Side-chain swaps in a minibinder directed at archaeal Rpo11

Target, DNA-directed RNA polymerase subunit Rpo11 from a Thermoplasmatota archaeon: MESNVLTNTSKQLELEVIDEDETLLNPLIQVLLTYDDVDYASVITKHPSAPSRILYLRLISGAKAKPTDLLKKAVKQVKKETETFKKELEKAFK

Starting design, a minibinder of 65 residues: PENLSPEQRRVLEEGKRRLEEVGVDASGIETFSELEEAAEEARKEEPSPSISAMYLAMKEFFENQ

This is the structural model for those sequences.
Amino acid sequence: MESNVLTNTSKQLELEVIDEDETLLNPLIQVLLTYDDVDYASVITKHPSAPSRILYLRLISGAKAKPTDLLKKAVKQVKKETETFKKELEKAFK
Amino acid sequence: PENLSPEQRRVLEEGKRRLEEVGVDASGIETFSELEEAAEEARKEEPSPSISAMYLAMKEFFENQ
């Protein structure tokens, strides 16, 4: 997965992701939306035939965290939950 | 459709429970292939971290079988 930072301020992050993996971006958005500091988050398809997506994240005006820190936290959370269920599958199929 | 081991049945029922928590009728799901398909559809209509994590885990696990 390749990414390119388009906007990175104290309250806003726009990240171009060069990857077909909507499967990963959607759960990231849903985790981000559960955080108190997050005002809005979404995935935008820049071009229907292109492999790139835009991850957009905006924090509330009183937020203390940085957008990039919240994204890293969300990535870690999604990976952990995915691995937990995968291990249950591995155990059930051994 | 009783070919699942007790541990496999438990994981299947957990997946069905996650679907039902987001409003998806899972009563007809009896296989992991059906569960994966339902999770794929559910994550598009009513995204949930738990559904997405389950779908990703199944996709990765079964693709590597």
């Amino acid at each position: 997965m390749e990414s390119n930072v388009l906007t990175n301020t104290s309250k806003q992050l726009e990240l171009e992701v060069i990857d077909e993996d909507e499967t990963l971006l959607n759960p990231l958005i849903q985790v981000l939306l559960t955080y108190d500091d997050v005002d809005y988050a979404s995935v935008i398809t820049k071009h229907p035939s292109a492999p790139s997506r835009i991850l957009y994240l905006r924090l509330i005006s009183g937020a203390k965290a940085k957008p990039t820190d919240l994204l890293k936290k969300a990535v870690k959370q999604v990976k952990k939950e995915t691995e937990t269920f995968k291990k249950e599958l591995e155990k059930a199929f051994k | 459709p009783e070919n699942l081991s007790p541990e496999q049945r438990r994981v299947l029922e957990e997946g069905k429970r996650r679907l039902e928590e987001v409003g998806v009728d899972a009563s007809g799901i009896e296989t992991f292939s059906e569960l994966e398909e339902a999770a794929e559809e559910a994550r598009k209509e009513e995204p949930s971290p738990s559904i997405s994590a389950m779908y990703l885990a199944m996709k990765e696990f079964f693709e590597n079988q």

The site was mostly helical and drew on two stretches of the target, Asp21 to Thr34 and Val78 to Phe93. The second presented the hydrophobic side chains of Phe85, Leu89 and Phe93 among several glutamates and Lys86. The binder's third helix lay across both stretches, with further contacts from its first and second helices. All structures and binding outcomes described here were computed by a predictive model, and none was measured. Each trial was built on and compared with the current lead, which at first was the starting design.

Trial 1 put asparagine in place of Ala57, a third-helix residue that sat against the target's Thr82, Phe85 and Lys86. Predicted binding was weaker, and the swap was dropped. The binder could no longer be placed reliably, possibly because the space that held a methyl group could not take a larger amide.

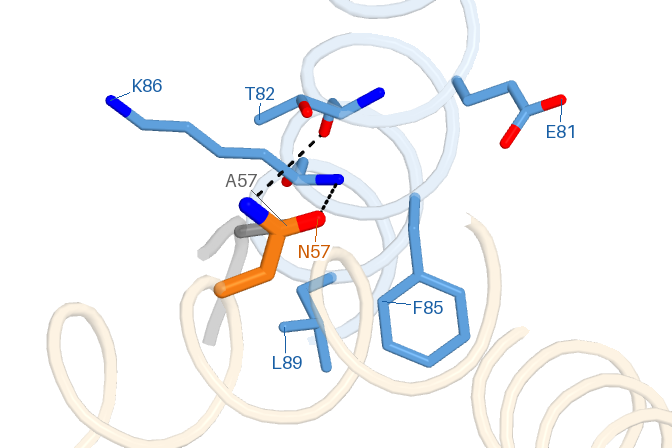
Asparagine (orange) in place of binder Ala57 (gray), with target Thr82, Phe85 and Lys86 in blue. In every panel, a dashed line is a polar contact in that particular model; a bond that most other predictions lack is treated as absent in the text.

Trial 2 placed leucine at binder position 61, where the third helix's Phe61 had rested on target Leu89, Glu90 and Phe93. The variant underperformed in silico, and its position on the target was uncertain. Leucine is also hydrophobic, so the size or flat face of the ring probably mattered.

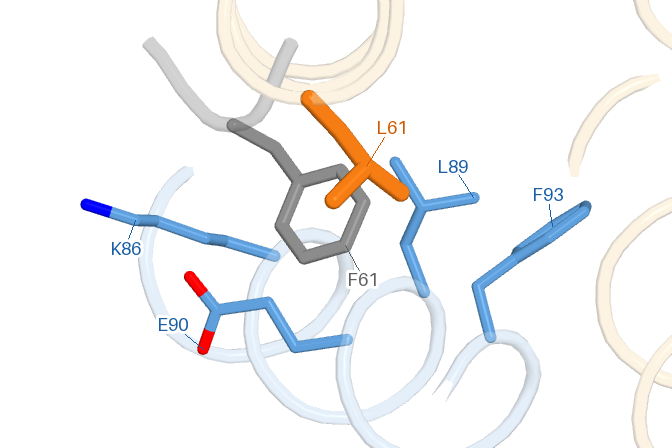
Leucine in place of binder Phe61, with target Leu89, Glu90 and Phe93.

Trial 3 combined lysine in place of Phe32 with tyrosine in place of Ala57. Phe32 reached from the second helix to target Leu89 and Phe93, while Ala57 faced target Thr82, Phe85 and Lys86. Predicted affinity was far lower, and no dependable arrangement of the complex emerged. A charge on a hydrophobic patch and a bulky ring in a small space were both plausible causes, which this trial could not separate.

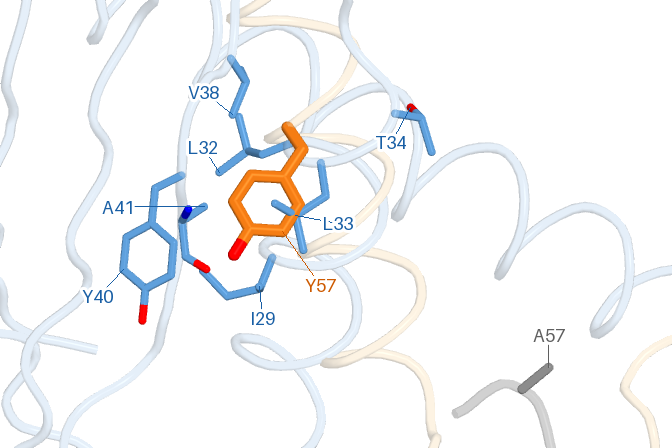
Tyrosine in place of binder Ala57, with the variant overlaid on the earlier design's pose and target Ile29, Leu32, Leu33 and Tyr40 drawn.

Trial 4 introduced glutamine in place of Glu7, a first-helix residue touching target Ala92. Predicted binding was essentially unchanged, and the current lead stood. Gln7 kept that contact and added target Lys91, while binder Phe62 reached target Leu89. The negative charge at position 7 appeared dispensable.

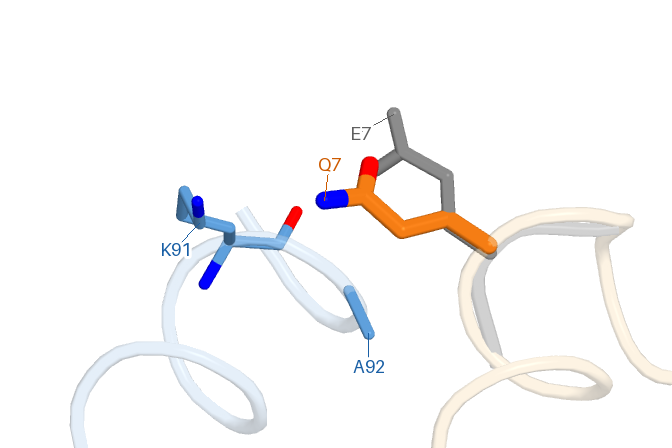
Glutamine in place of binder Glu7, beside target Lys91 and Ala92.

Trial 5 put arginine in place of the neighboring Gln8, which hydrogen-bonded to the backbone of target Ala92 and lay against both that residue and target Phe93. The predicted effect was neutral, so glutamine stayed. Arginine made the same contacts, presumably because it too is a long side chain able to donate a hydrogen bond.

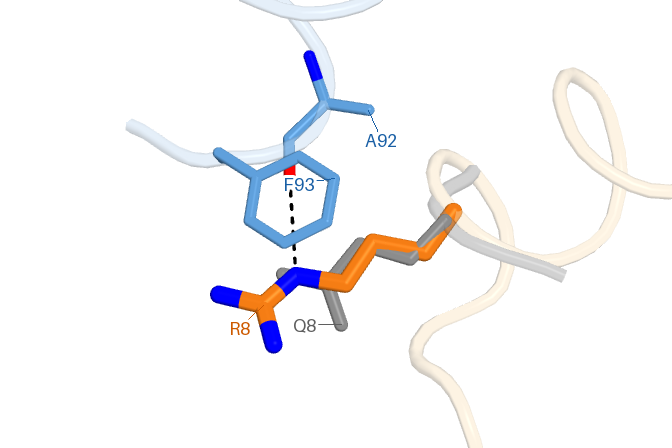
Arginine in place of binder Gln8, beside target Ala92 and Phe93.

Trial 6 made two swaps in the third helix: glycine in place of Ala53, which touched target Glu81, and histidine in place of Met58, which touched target Leu89. The variant roughly matched the current lead in silico and was not adopted. The Gly53 backbone hydrogen-bonded to target Thr82, and His58 only grazed target Leu89. Binder Arg18 gained a salt bridge to target Glu81, and binder Arg43 reached target Pro27 and Gln30, while binder Ser52 lost its contact with that proline. Gains and losses may have canceled.

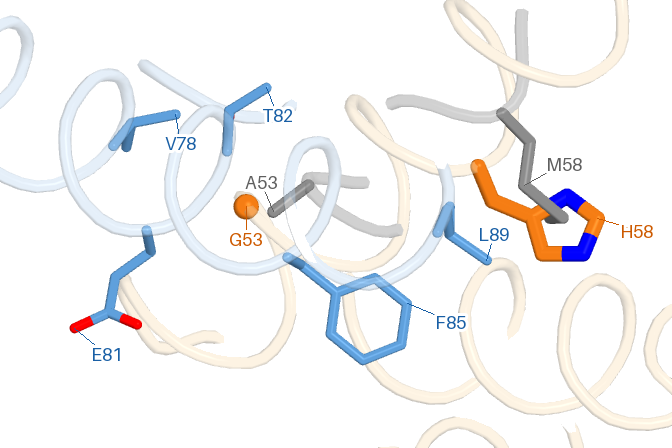
Glycine and histidine in place of binder Ala53 and Met58, with target Glu81, Thr82 and Leu89.

Trial 7 tested methionine in place of Ala57, opposite target Thr82, Phe85 and Lys86. This design was predicted to bind more weakly, and its contacts could not be assigned with confidence. Since a flexible hydrophobic side chain fared like polar asparagine, the likely limit here was size rather than polarity.

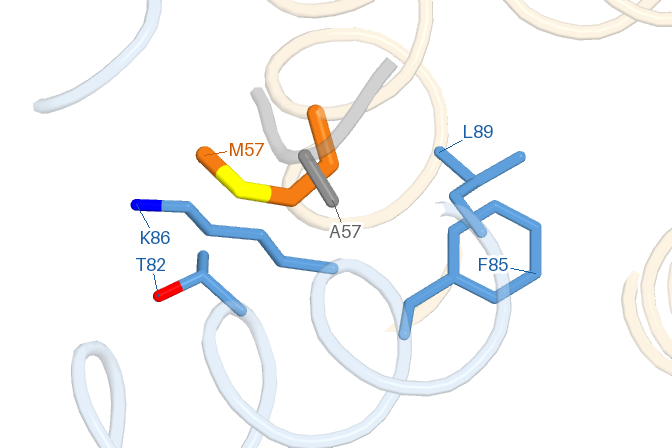
Methionine in place of binder Ala57, with target Thr82, Phe85, Lys86 and Leu89.

Trial 8 put threonine in place of Ala53, whose methyl group lay against target Glu81. Predicted binding was stronger, and this variant became the current lead. Thr53 touched target Val78 as well as Glu81. Elsewhere, binder Pro49 reached target Thr34, and binder Leu56 reached target Thr82. The branched side chain probably filled spare room and helped the third helix settle against both stretches of the site.

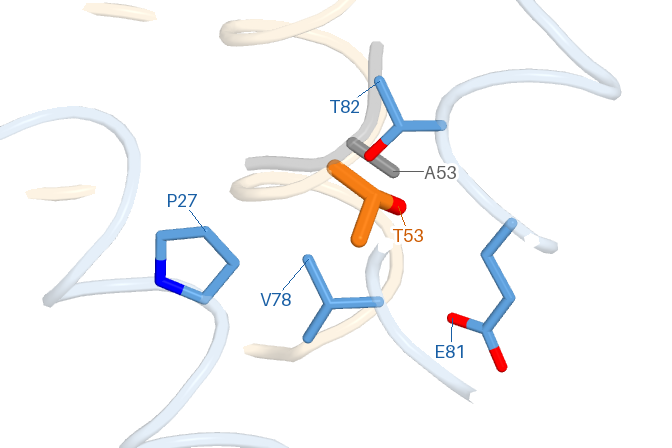
Threonine in place of binder Ala53, with target Pro27, Val78, Glu81 and Thr82.

Trial 9, built on the Thr53 design, paired isoleucine in place of Ser48 with threonine in place of Ser52. Ser48, in the loop before the third helix, brushed target Gln30, and Ser52 sat on target Pro27. The predicted effect was negative, and both serines were retained. Ile48 found no steady partner, while Thr52 touched target Thr23 and Pro27. Although some contacts formed elsewhere, binder Pro49 lost target Thr34, and binder Leu56 lost target Leu24 and Thr82. Either swap could have shifted the seating of the helix.

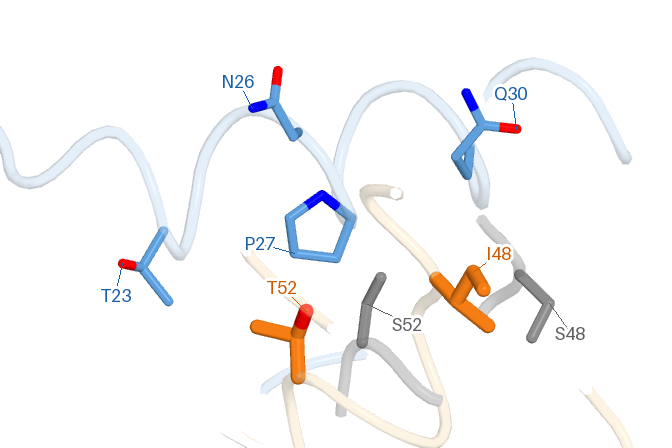
Isoleucine and threonine in place of binder Ser48 and Ser52, with target Thr23, Pro27 and Gln30.

Trial 10 introduced methionine in place of Arg18, which extended from the first helix to target Phe85. Predicted affinity was lower, so arginine stayed. Met18 still lay on that ring, and binder Met58 also settled against it, so the contacts did not explain the result. One possibility was that arginine's positive charge suited the acidic surroundings, including target Glu81.

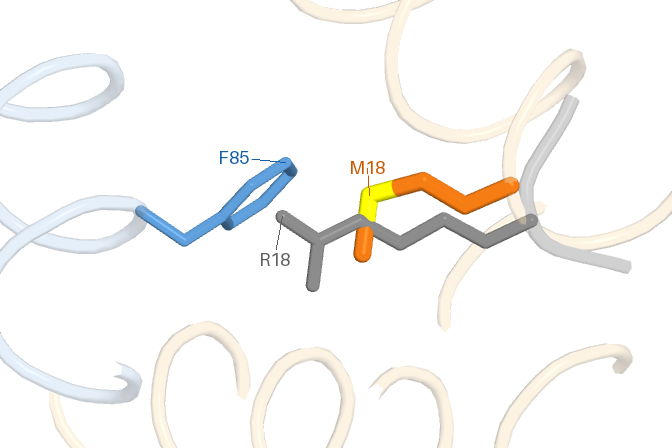
Methionine in place of binder Arg18, beside target Phe85.

Trial 11 put proline in place of Ser33, a second-helix residue with no lasting target contact. Predicted binding hardly moved, and the swap was not kept. Pro33 likewise stayed off the target, and the loss of contact between binder Leu56 and target Leu24 carried no evident cost.

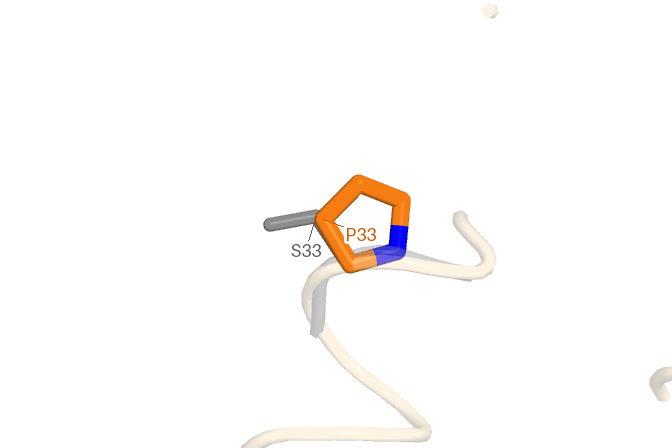
Proline in place of binder Ser33, with no target residue near enough to draw.

Trial 12 joined lysine in place of Tyr55 with tyrosine in place of Ala57. In the third helix, Tyr55 touched target Thr23, and Ala57 touched target Thr82, Phe85 and Lys86. The pair underperformed by a wide margin in silico and gave no trustworthy complex. Crowding at position 57 would fit the earlier swaps there, although a contribution from Lys55 could not be excluded.

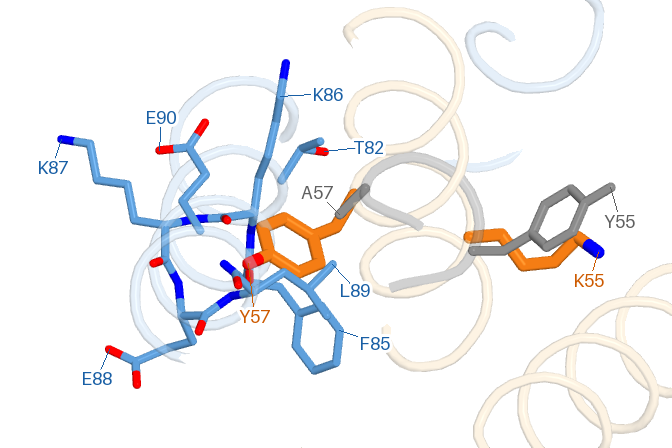
Lysine and tyrosine in place of binder Tyr55 and Ala57, overlaid on the earlier design's pose, with target Thr82, Phe85, Lys86 and Leu89.

Trial 13 used asparagine in place of Tyr55 and valine in place of Met58. In the current lead, Tyr55 leaned on target Thr23, while Met58 only skimmed target Phe85 and Leu89. Predicted affinity was about the same, and neither swap was carried forward. Asn55 made little contact with target Thr23, but binder Lys59 formed a hydrogen bond to it, and Val58 rested on target Phe85. Binder Arg43 and Leu56 also picked up target Asn26 and Pro27, respectively. These contacts may have made up for the missing ring.

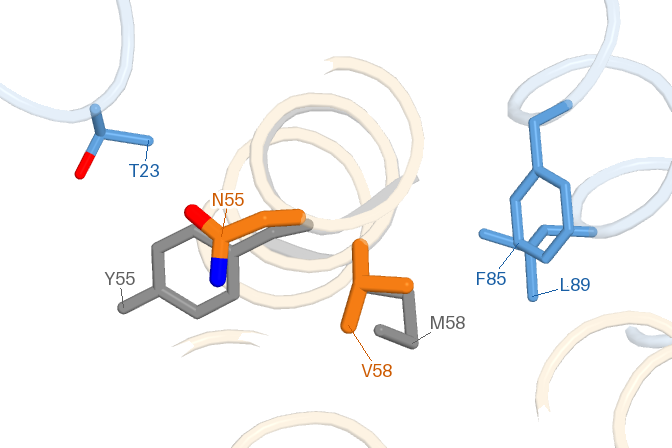
Asparagine and valine in place of binder Tyr55 and Met58, with target Thr23, Phe85 and Leu89.

Trial 14 put arginine in place of Gly28, a loop residue that made no consistent contact with the target. The predicted effect was negligible, and glycine stayed. Arg28 found no partner either, probably because the loop lay too far from the site.

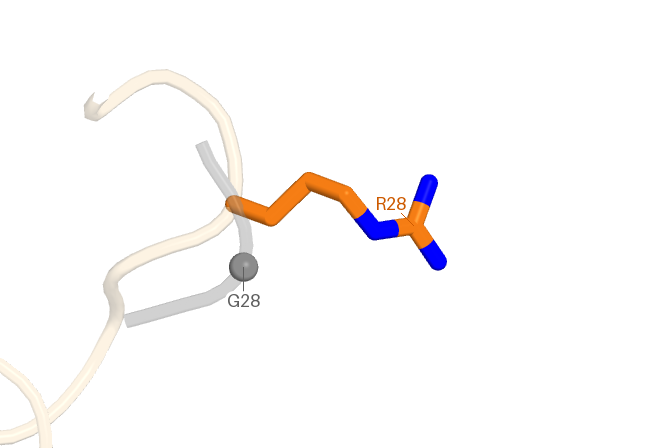
Arginine in place of binder Gly28, with no target residue within drawing range.

Trial 15 changed the first helix, with threonine in place of Gln8 and glutamate in place of Arg18. Gln8 touched target Ala92 and Phe93 and hydrogen-bonded to the alanine's backbone, while Arg18 lay on target Phe85. Predicted binding was much weaker, and the binder's placement became doubtful. Threonine may have been too short for the hydrogen bond, and glutamate may have been repelled by the target's acidic residues, but their separate effects were unknown.

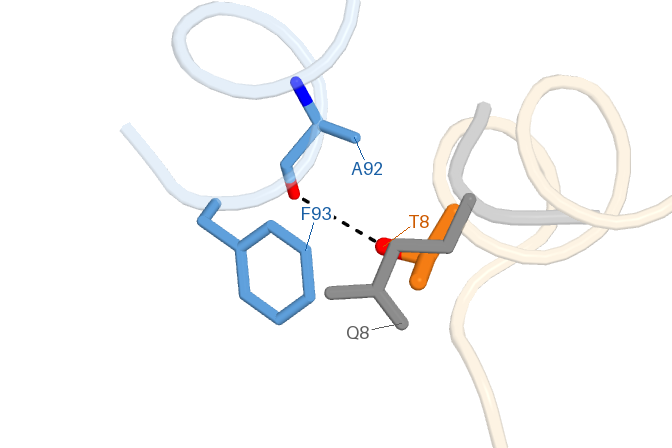
Threonine in place of binder Gln8, with target Ala92 and Phe93.

Trial 16 put arginine in place of both Pro49 and Phe61, near opposite ends of the third helix. Pro49 touched target Gln30, Val31 and Thr34, and Phe61 touched target Leu89, Glu90 and Phe93. The variant was predicted to bind far more weakly, with no reliable docked position. Long, charged side chains were probably poor substitutes for nonpolar packing, though either swap might have dominated.

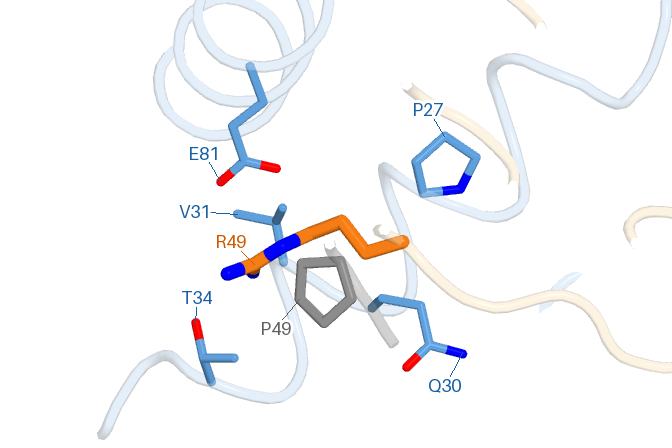
Arginine in place of binder Pro49, with target Gln30, Val31 and Thr34.

Trial 17 introduced alanine in place of both Ser52 and Leu56 in the third helix. Ser52 met target Pro27, and Leu56 spanned target Thr23, Leu24 and Thr82. Predicted affinity held roughly level, leaving the current lead in place. Ala52 kept its contact, whereas Ala56 kept only target Thr23, which binder Lys59 now also touched. Target Gln30 lost binder Pro47 but gained a hydrogen bond with the backbone of binder Ser48. Neither the hydroxyl at position 52 nor the bulk at position 56 seemed essential.

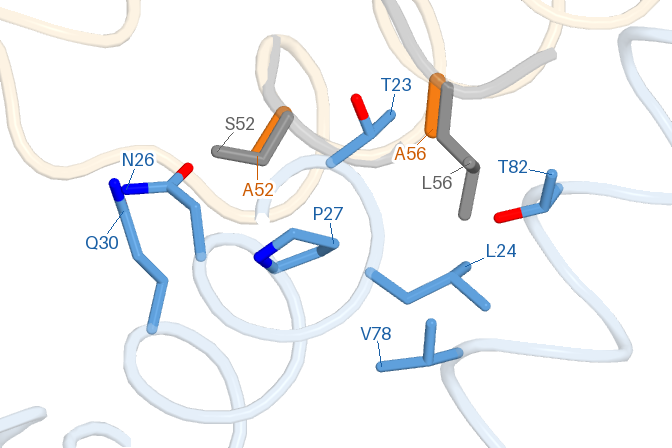
Alanine in place of binder Ser52 and Leu56, with target Thr23, Leu24, Pro27 and Thr82.

Trial 18 combined aspartate in place of Arg43 with alanine in place of Ser50. In the current lead, the second helix's Arg43 made only glancing contact with target Thr23 and Asn26, and the third helix's Ser50 had no steady partner on the target. The pair outperformed the current lead in silico and was adopted. Asp43 hydrogen-bonded to target Asn26, while Ala50 stayed off the target. Binder Leu56 gained target Pro27, and binder Lys59 gained target Thr23. The short carboxylate may have suited the asparagine's amide, and alanine may have steadied the helix, but neither swap was tested alone.

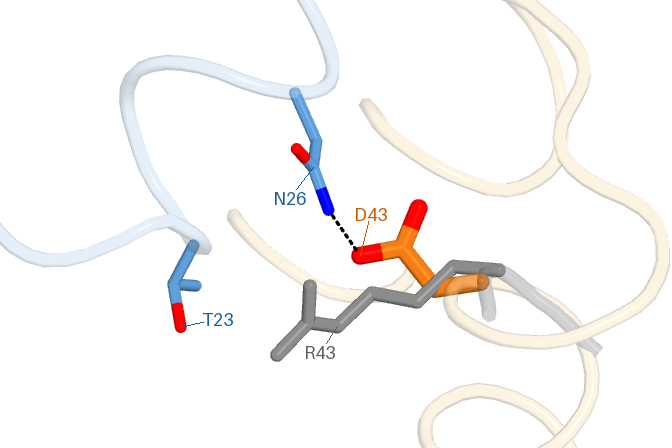
Aspartate in place of binder Arg43, beside target Thr23 and Asn26.

Trial 19, built on that design, put alanine in place of Pro49, which lay against target Gln30, Val31 and Thr34. The predicted effect was strongly negative, and proline was retained. The modeled complex was too uncertain to show new contacts. The proline ring probably supplied both a fitted nonpolar surface and a rigid start to the third helix, a combination that neither alanine nor arginine offered.

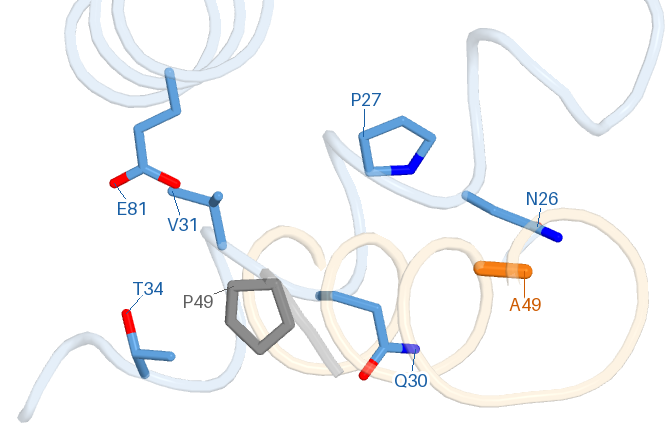
Alanine in place of binder Pro49, overlaid on the earlier design's pose, with target Gln30, Val31 and Thr34.

The best design overall came from trial 18 and carried aspartate in place of Arg43, alanine in place of Ser50 and threonine in place of Ala53. It was predicted to bind far more tightly than the starting design, and its interface was modeled with confidence.

Final design: PENLSPEQRRVLEEGKRRLEEVGVDASGIETFSELEEAAEEADKEEPSPAISTMYLAMKEFFENQ

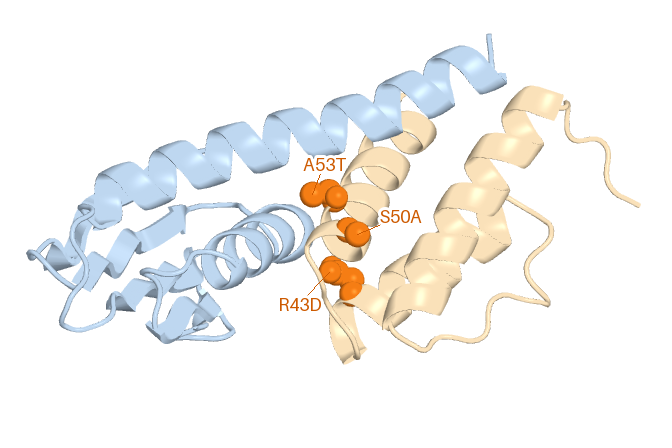
The whole final complex, with the target in pale blue, the binder in pale orange and the side chains that differ from the start as orange spheres.

Taken together, the predictions favored a binder helix that bridged both stretches of the site. They favored proline at position 49 against target Gln30, Val31 and Thr34, a small alanine at position 57 against target Thr82, Phe85 and Lys86, and phenylalanine at position 61 against target Leu89, Glu90 and Phe93. Threonine was preferred to alanine at position 53, beside target Glu81, and arginine to methionine at position 18, beside target Phe85. Binder Asp43, hydrogen-bonded to target Asn26, was favored jointly with binder Ala50. A hydrophobic ring at position 32 and a long hydrogen-bond donor at position 8 also looked useful, although each was removed only alongside another swap.

The predictions tolerated the swaps tried at binder positions 7, 28, 33, 56 and 58, as well as asparagine at 55 and alanine at 52, several of them only tested in pairs. Extra contacts alone did not ensure higher predicted affinity. The changes to avoid, on this computed evidence, were enlarging the binder's Ala57, replacing the rings of Pro49 or Phe61, removing the positive charge of Arg18, and putting branched side chains at positions 48 and 52 together.